User: Which surface of this bacterial beta-lactamase-like protein does my 70-residue minibinder cover?

Target: MLFKQLFEPVSSTYTYLLACPETGQCALIDPVIDTTKRDLEILQALDLKLTYTIDTHVHADHLTGALKLKQLTGSQICYPAMDQFSCVDIGLREGESFSIGNIELHPLFTPGHTDTHHCYIVNDQTHTLLFSGDALLIDACGRTDFQQGDATSLYHSIRDKLFTLPDETLVYPAHNYEGRFISTIAQEKKRNPRIKESTSLEDFTTIMNNLDLPYPQKIDFAVPGNHMCGQCPPDVPEEFRAPCNPYDQG

Starting binder: MKKLSDEQIYEQILDSARALSGGKISEETLEEIAKDVLEEAEEEGLLDKYDNPNEGQDFIMDSIREKISQ

Folding the sequences together gives this model.
Amino acid sequence: MLFKQLFEPVSSTYTYLLACPETGQCALIDPVIDTTKRDLEILQALDLKLTYTIDTHVHADHLTGALKLKQLTGSQICYPAMDQFSCVDIGLREGESFSIGNIELHPLFTPGHTDTHHCYIVNDQTHTLLFSGDALLIDACGRTDFQQGDATSLYHSIRDKLFTLPDETLVYPAHNYEGRFISTIAQEKKRNPRIKESTSLEDFTTIMNNLDLPYPQKIDFAVPGNHMCGQCPPDVPEEFRAPCNPYDQG
Amino acid sequence: MKKLSDEQIYEQILDSARALSGGKISEETLEEIAKDVLEEAEEEGLLDKYDNPNEGQDFIMDSIREKISQ
């Protein structure tokens, strides 16, 4: 399996490239509209044609690259089937593996950051990889105060699902704000300040209620746009509108 | 994302080496690996580019994978 972790510095989003060298099929997990040119340049340098884009959830901090990448490459848009958006080509479901050539991707329903959030699990020859979206982060977790989020749901998604994965499972988050790349399930169980293994539901809910996080700057256009797979709404502020031009590669 | 200090970059490299080792390498050896990777990144001029992590990240992760396999 060919693998790349790609950082978008404005939203602090990680995009993940998974490619099957034997078939040439590949996917981008959580692509960002602002980095479409970078993504195409990397794919061209690797002699890859993008087959799929895969979103973990409806993002609040950026517009997904899904629609723009489809228009530029013919890639198919994959979201959690629960979202039921008409722009989605392939709905992904827990309990149903999805193939990217010889790579098998296993969706896992992990609500709490949003009500339809999914993680994706991939096994390679050496590791189990968890693409945790905004459910589990490195030394953190996703906020639960928007998008039908719920702290109790997030607690159970992490404790009863993610923390049952093998301890050496690699955690690849959708975001990091402190230059961290990777963690493990073992590490997050031991030291995660919000939800380590010893944290009770009551303590977790108290922590989440007291976070006092700022209002997400882009949420008012990003969420509606991501319901349309990254189509820019007409009211996108001018300072964020450049990636919306269909001839702007990013 | 703000520019990282050398100490923050070292801690990031060390955590990445811990994760990739799968618990099979001693902490002392992981600390040596992280120090060596940081020095190589500095020699390549990548520490000034670490606030643009895609270029520096690929170098660091490849260096970690090489050293944990030795």
């Amino acid at each position: 399996m060919l693998f790349k972790q790609l950082f978008e510095p404005v939203s602090s989003t990680y995009t993940y490239l998974l490619a099957c060298p034997e078939t040439g099929q590949c996917a981008l997990i959580d692509p960002v509209i602002d980095t479409t040119k970078r993504d195409l340049e990397i794919l061209q340098a690797l002699d890859l044609k993008l087959t799929y884009t895969i979103d973990t959830h409806v993002h609040a901090d950026h517009l997904t690259g899904a629609l723009k990448l489809k228009q530029l490459t013919g890639s198919q848009i994959c979201y959690p089937a629960m979202d039921q958006f008409s722009c989605v080509d392939i709905g992904l479901r827990e309990g149903e593996s999805f193939s990217i050539g010889n790579i098998e991707l296993h969706p896992l329903f992990t609500p709490g950051h949003t009500d339809t959030h999914h993680c994706y699990i991939v096994n390679d020859q050496t590791h189990t990889l968890l693409f945790s979206g905004d459910a589990l982060l490195i030394d953190a977790c996703g906020r639960t105060d928007f998008q039908q989020g719920d702290a109790t749901s997030l607690y159970h998604s992490i404790r009863d699902k993610l923390f049952t994965l093998p301890d050496e499972t690699l955690v690849y988050p959708a975001h990091n704000y402190e230059g961290r790349f990777i963690s493990t399930i073992a590490q997050e169980k031991k030291r995660n300040p919000r939800i380590k293994e010893s944290t009770s539901l009551e303590d977790f809910t108290t922590i989440m209620n007291n976070l006092d996080l700022p209002y997400p700057q882009k949420i008012d256009f990003a969420v509606p746009g991501n319901h349309m797979c990254g189509q820019c709404p007409p009211d996108v502020p001018e300072e964020f509108r450049a990636p919306c031009n269909p001839y702007d590669q990013g | 994302m703000k520019k990282l200090s050398d100490e923050q970059i070292y801690e990031q490299i060390l955590d990445s080496a811990r994760a990739l080792s799968g618990g099979k390498i001693s902490e002392e050896t992981l600390e040596e690996i992280a120090k060596d990777v940081l020095e190589e990144a500095e020699e390549e001029g990548l520490l000034d580019k670490y606030d643009n992590p895609n270029e520096g990240q690929d170098f660091i992760m490849d260096s970690i994978r090489e050293k944990i396999s030795q």

Model: It covers the target's strand from K4 to F7 and the loop from G179 to I182, reaching out to H127 and R191. All structures and outcomes discussed here are computed predictions, with no assay behind them. The binder's first helix lies along that loop, while its third helix meets both the strand and target F181.

User: What does Q57F do in the third helix?

Model: Predicted binding is reduced. Binder Q57 hydrogen-bonds to target Q5 and rests against both Q5 and F181. Phenylalanine keeps only the F181 contact, and its ring has no polar group to offer Q5, which probably explains the loss. The starting design remains the incumbent, the best so far and the base for the next edit.

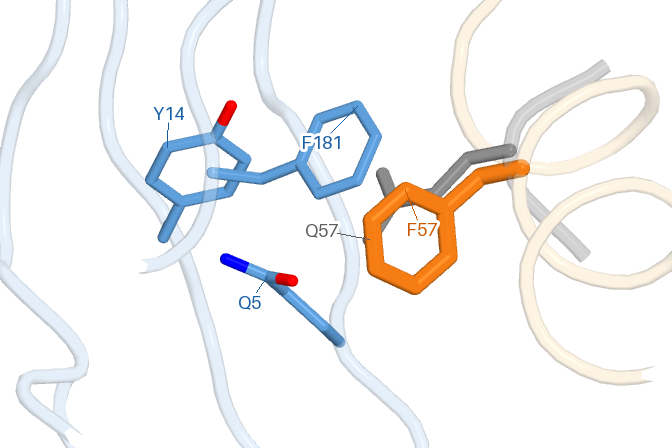
Q57F is shown near target Q5, Y14 and F181, with the old side chain gray, the new one orange and target residues blue. Here and below, any dashes link polar atoms that lie close in one sampled model; the text follows the consensus of the predictions, so the two can differ.

User: And Y50K, in the loop before that helix?

Model: The modelled interaction gets stronger, so Y50K is carried forward. The tyrosine lies against target F181, whereas the lysine has no lasting contact with the target. Elsewhere, binder K2 gains a salt bridge to target E178, and binder Q57 a hydrogen bond to the backbone of target Q5. The benefit may therefore be indirect, coming from how the rest of the binder settles.

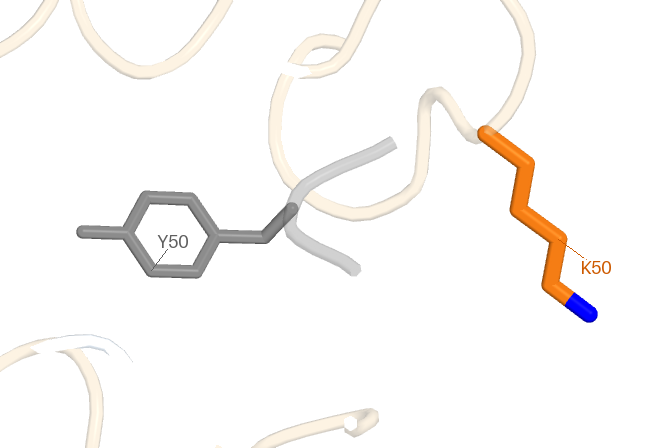
Y50K is shown with the old binder laid onto the new pose and no target residue near enough to draw.

User: How does Q12I fare in the first helix?

Model: It improves predicted binding and joins the incumbent. The glutamine touches target G179 and F181, and isoleucine adds R180 between them. A branched hydrocarbon seems to fit this stretch of loop well, enough to outweigh losing the salt bridge from binder K2 to target E178.

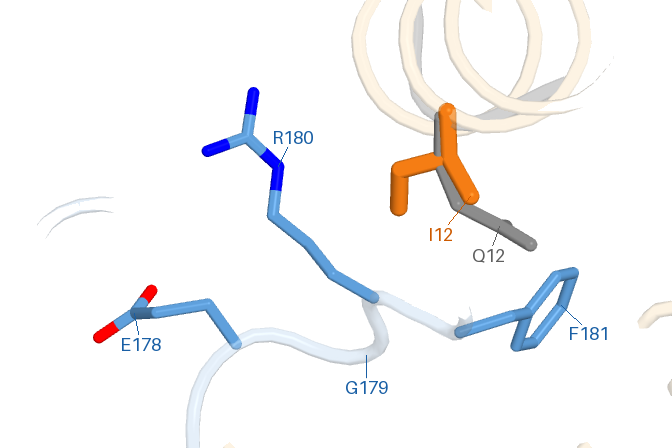
Q12I is shown beside target E178, G179, R180 and F181.

User: What about M1I/S16M/N54V/R65Y?

Model: Predicted binding is greatly reduced, and the incumbent stays. Binder N54 sits against target L6 and F7 and hydrogen-bonds to the F7 backbone. Valine's side chain cannot make that bond, and in a shifted pose it lies by target R180. Binder M16 reaches target F7 and Y14, I1 and Y65 find no stable partner, and binder I60 and M61 leave target F181. No single edit can be blamed.

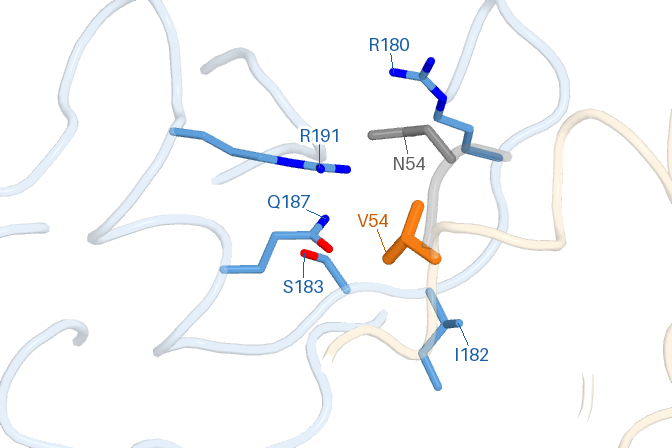
N54V is shown near target R180, I182 and R191, with the old binder laid onto the new pose.

User: What happens with G22M, just past the first helix?

Model: Predicted binding is essentially unchanged, so the edit is not kept. Glycine makes no consistent contact, while methionine reaches target T126, H127 and E168. The contacts do not explain why this added packing brings no gain.

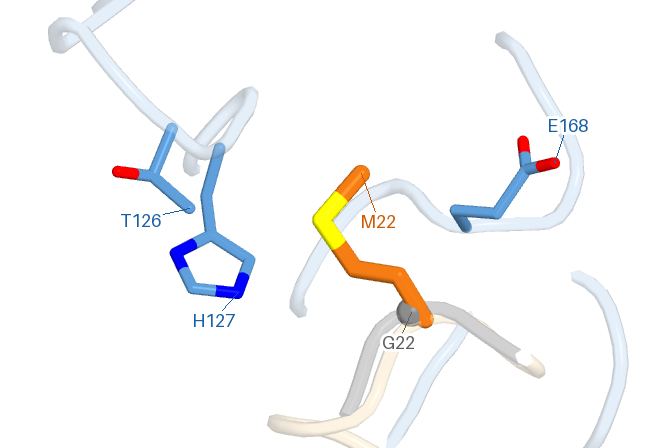
G22M is shown with target T126, H127 and E168.

User: And the variant L4Y/L20N/I60L/R65E?

Model: The modelled interaction gets much weaker, and the variant is dropped. Binder Y4 meets target E178 and binder S16 settles against target F181, but position 60 loses its own F181 contact. Binder N20 only grazes the target, and E65 has no regular partner. Though unedited, binder N54 loses its hydrogen bond to the target F7 backbone, which may contribute.

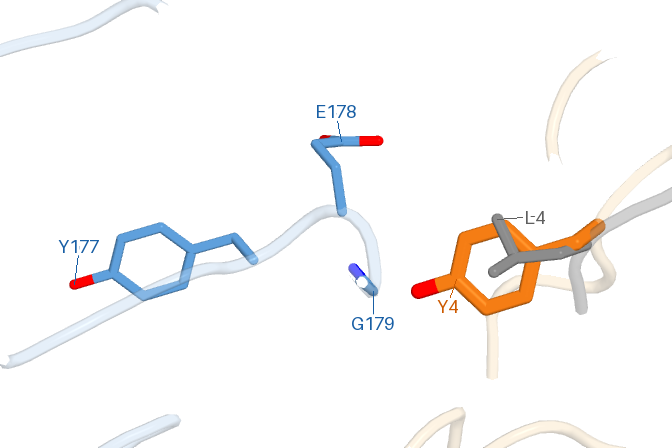
L4Y is shown beside target Y177, E178 and G179.

User: What comes of D15G/A19R/L20K/M61L?

Model: Predicted binding falls sharply, so the incumbent holds. Glycine removes the salt bridges from binder D15 to target R180 and R191, and the binder adopts a different pose. Its position 19 moves from target I182 to Y177, its K20 pairs with target E178, and its position 61 trades target F181 for G179 and R180. Losing an acid beside two arginines is plausibly costly, though this variant does not isolate it.

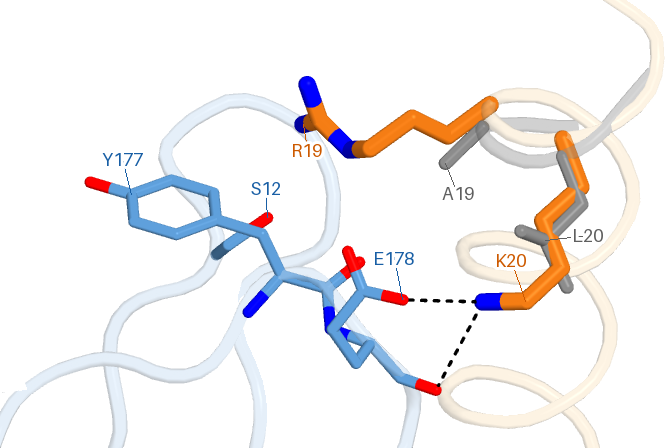
A19R and L20K are shown with target S12, Y177 and E178, with the old binder laid onto the new pose.

User: How about I12L/A19Q/Q57N/R65Q?

Model: Predicted binding is far weaker, and none of these edits is kept. In the incumbent, binder I12 and A19 cover the target loop from G179 to I182, and binder Q57 bonds to target Q5. The variant cannot be placed reliably on the target, so there are no trustworthy new contacts to explain the result.

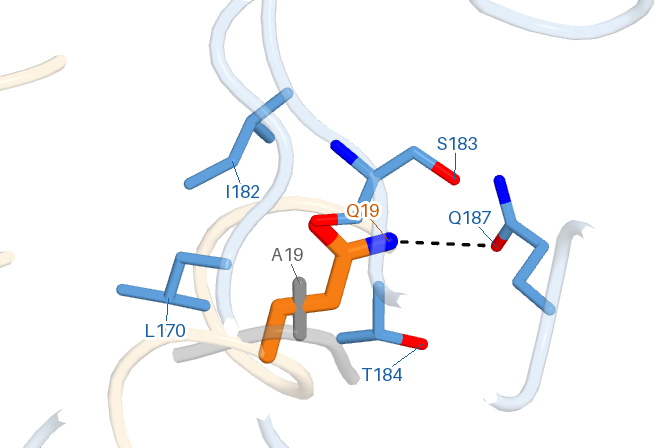
A19Q is shown near target L170, I182, S183, T184 and Q187.

User: What does S16A/G22M/N52L/Q57K do?

Model: Predicted binding is improved, and all four edits enter the incumbent. Binder K57 hydrogen-bonds to target Y14 in place of Q5 and lies against Y14 and F181, a role suited to lysine's long hydrocarbon stem and polar tip. Binder A16 rests on target F181, which serine only brushes. Binder M22 meets target H127 and E168, while L52 skims the surface. Binder D58 gains a salt bridge to target K4, and binder I60 loses its F181 contact. The credit cannot be divided, and G22M alone made no clear difference.

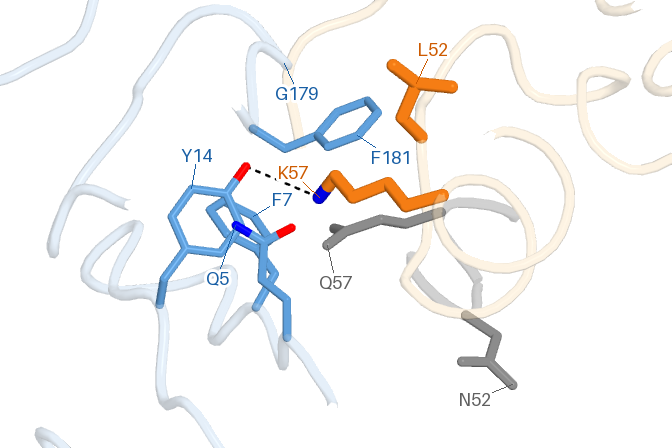
Q57K and N52L are shown with target Q5, F7, Y14, G179 and F181.

User: And M61Q in the third helix?

Model: The modelled interaction gets weaker, so methionine stays. Both side chains touch target F181. Glutamine adds a hydrogen bond to target Y172, and binder L20 gains contacts with target H127 and I182. Those gains do not account for the decline. Perhaps an amide pays more than methionine does to shed water beside an aromatic ring.

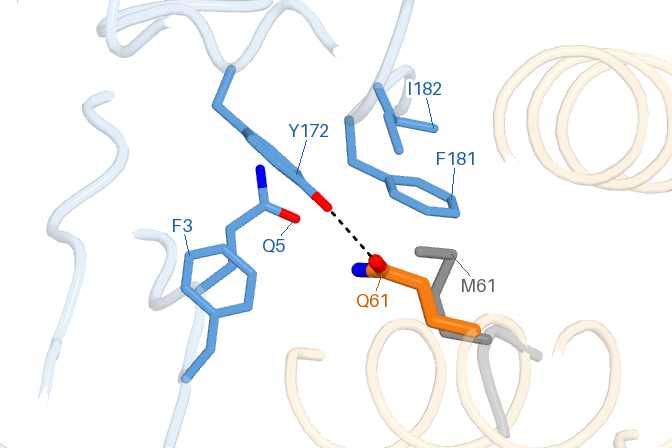
M61Q is shown among target F3, Q5, Y172, F181 and I182.

User: What is the result of L4K/D15Y/N54I/K57L?

Model: A large drop in predicted binding leaves the incumbent in place. The pose shifts, and binder Y15 hydrogen-bonds to target D139, S183 and E188 but lacks the aspartate's salt bridges. Binder I54 loses target L6 and F7, binder L57 keeps target F181 but loses Y14, and binder position 4 stays peripheral. Binder M1 and A19 also come off target F7 and I182, respectively. The tyrosine's new contacts apparently cannot make up for all this.

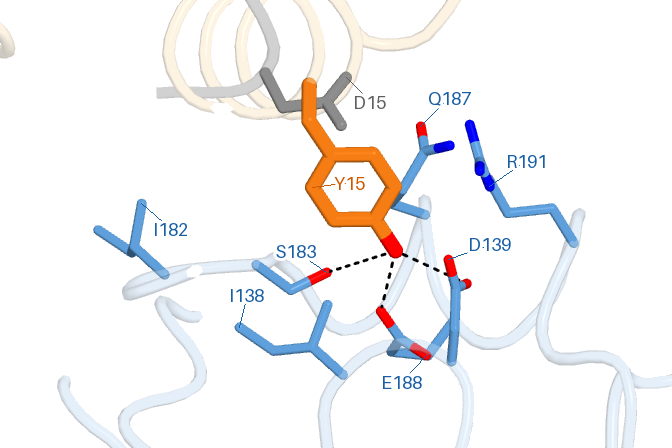
D15Y is shown with target I138, D139, S183, Q187, E188 and R191.

User: What about D58N?

Model: It reduces predicted binding and is set aside. Binder D58, in the third helix, forms a salt bridge with target K4, whereas asparagine merely brushes target Q5. The two side chains are nearly the same size, so the negative charge is probably what matters.

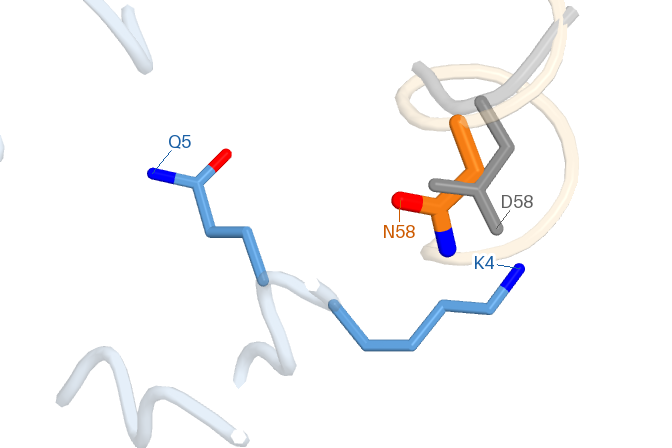
D58N is shown beside target K4 and Q5.

User: And A16I in the first helix?

Model: The modelled interaction becomes far weaker, and alanine is retained. Binder A16 touches target F181, while isoleucine touches both F181 and I182, so lost contacts are not the explanation. There may be too little room for a bulky, beta-branched side chain where the helix meets this loop.

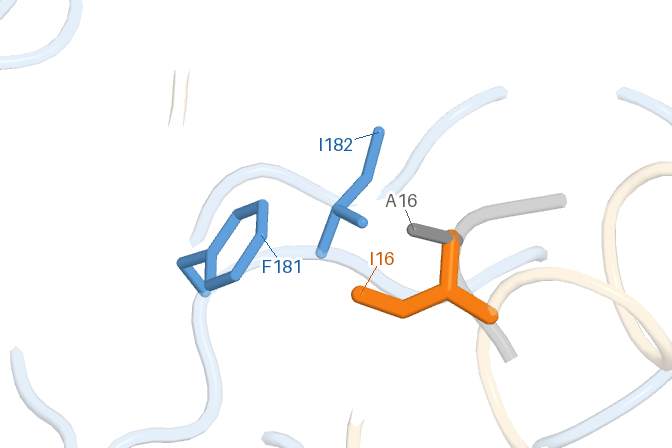
A16I is shown against target F181 and I182.

User: What does E11Q do in the same helix?

Model: Predicted binding stays about level, and the incumbent keeps E11. Neither glutamate nor glutamine holds a contact with the target, which suggests that this charge matters little to the interface.

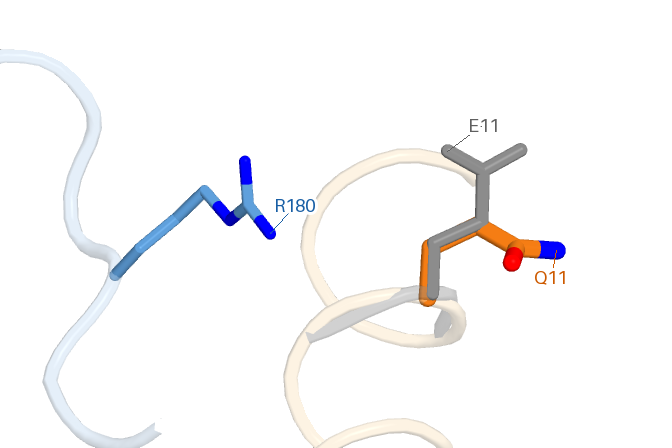
E11Q is shown near target R180.

User: How does M22Q/K35R/E42I/N54D compare?

Model: The modelled interaction is much the same, so the variant is not adopted. Binder Q22 touches target H127 and E168 as methionine does, and positions 35 and 42, in the binder's second helix, stay out of the interface. Binder D54 preserves both the packing against target L6 and a hydrogen bond to the F7 backbone, which may be why it is tolerated.

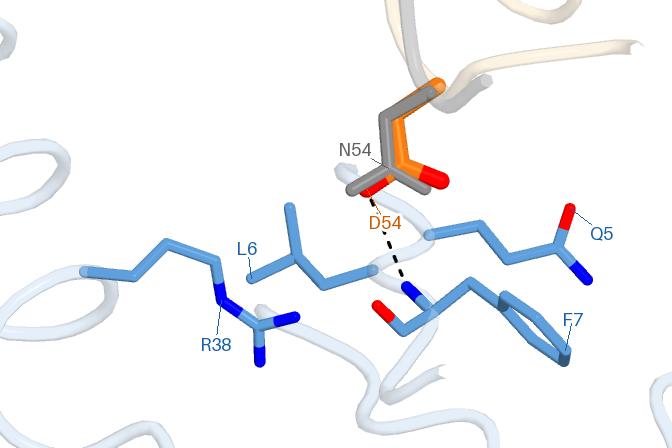
N54D is shown with target Q5, L6, F7 and R38.

User: What about I12L on its own?

Model: Predicted binding is reduced, and isoleucine stays. Leucine still touches target G179 and R180 but loses F181. Binder L52 picks up an F181 contact, while binder K57 stops packing against target Y14. Leucine and isoleucine are isomers, so the position of the branch appears to matter beyond simple hydrophobicity.

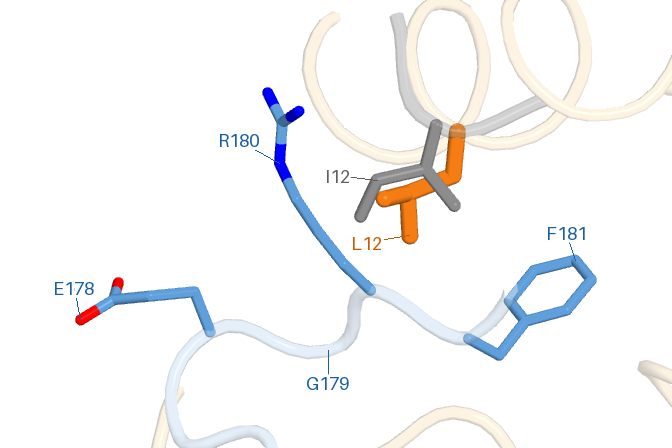
I12L is shown beside target E178, G179, R180 and F181.

User: And L4Y/I12M/N54L/M61R?

Model: The modelled interaction weakens greatly, and the edits are discarded. Binder M12 keeps only target G179, and binder L54 touches target L6, R38 and I42 without the F7 backbone bond. Binder R61 leaves target F181 for F3, Q5 and Y172, binder M1 loses target F7, and the salt bridge from binder D58 to target K4 breaks. New contacts from binder Y4 and L20 apparently do not compensate, though the edits cannot be judged separately.

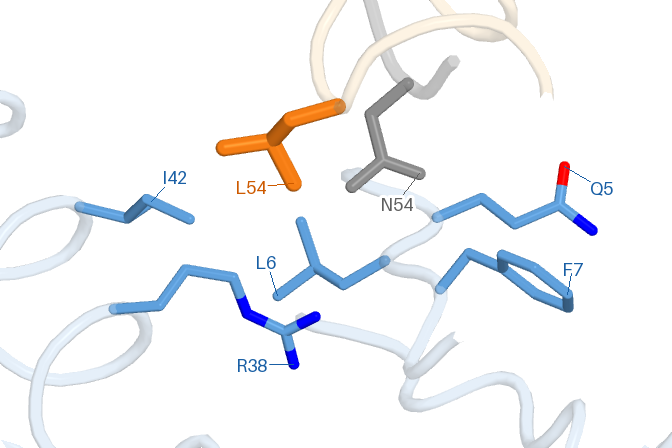
N54L is shown with target Q5, L6, F7, R38 and I42.

User: Which design is best overall?

Model: The incumbent carrying Q12I/S16A/G22M/Y50K/N52L/Q57K. Its predicted binding is greatly improved over the start, and its interface is modelled with confidence.

Its sequence: MKKLSDEQIYEIILDAARALSMGKISEETLEEIAKDVLEEAEEEGLLDKKDLPNEGKDFIMDSIREKISQ

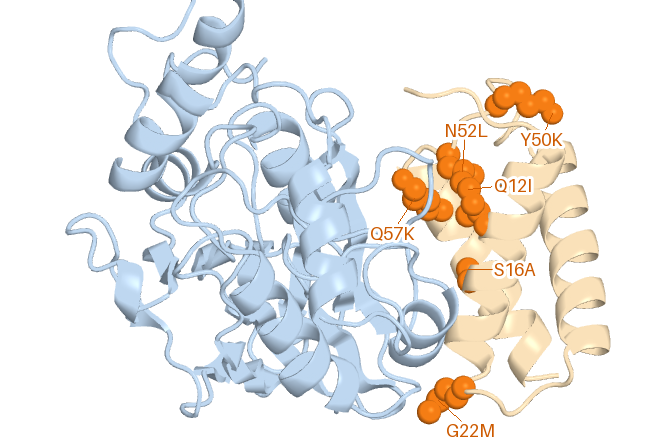
The whole complex is shown with the target pale blue, the binder pale orange and side chains that differ from the start as orange spheres.

User: What does this target want from a binder?

Model: The predictions favor closely fitted nonpolar side chains around target F181: isoleucine at binder position 12, a small alanine at 16 and methionine at 61, with binder A19 against target I182. Around these they favor polar partners, with binder D58 pairing with target K4 and a long hydrogen-bonding side chain at 57 reaching target Y14 or Q5. Binder D15 by target R180 and R191, and asparagine or aspartate at 54 by the target F7 backbone, also look useful, though that evidence comes from combined edits. Lysine is preferred to tyrosine at binder position 50, while 11, 22, 35 and 42 appear tolerant.

The predictions argue against isoleucine at binder position 16, leucine at 12, phenylalanine at 57, glutamine at 61 and removing the charge at 58. Added contacts alone are a poor guide, since several variants gain them while predicted binding stays level or falls.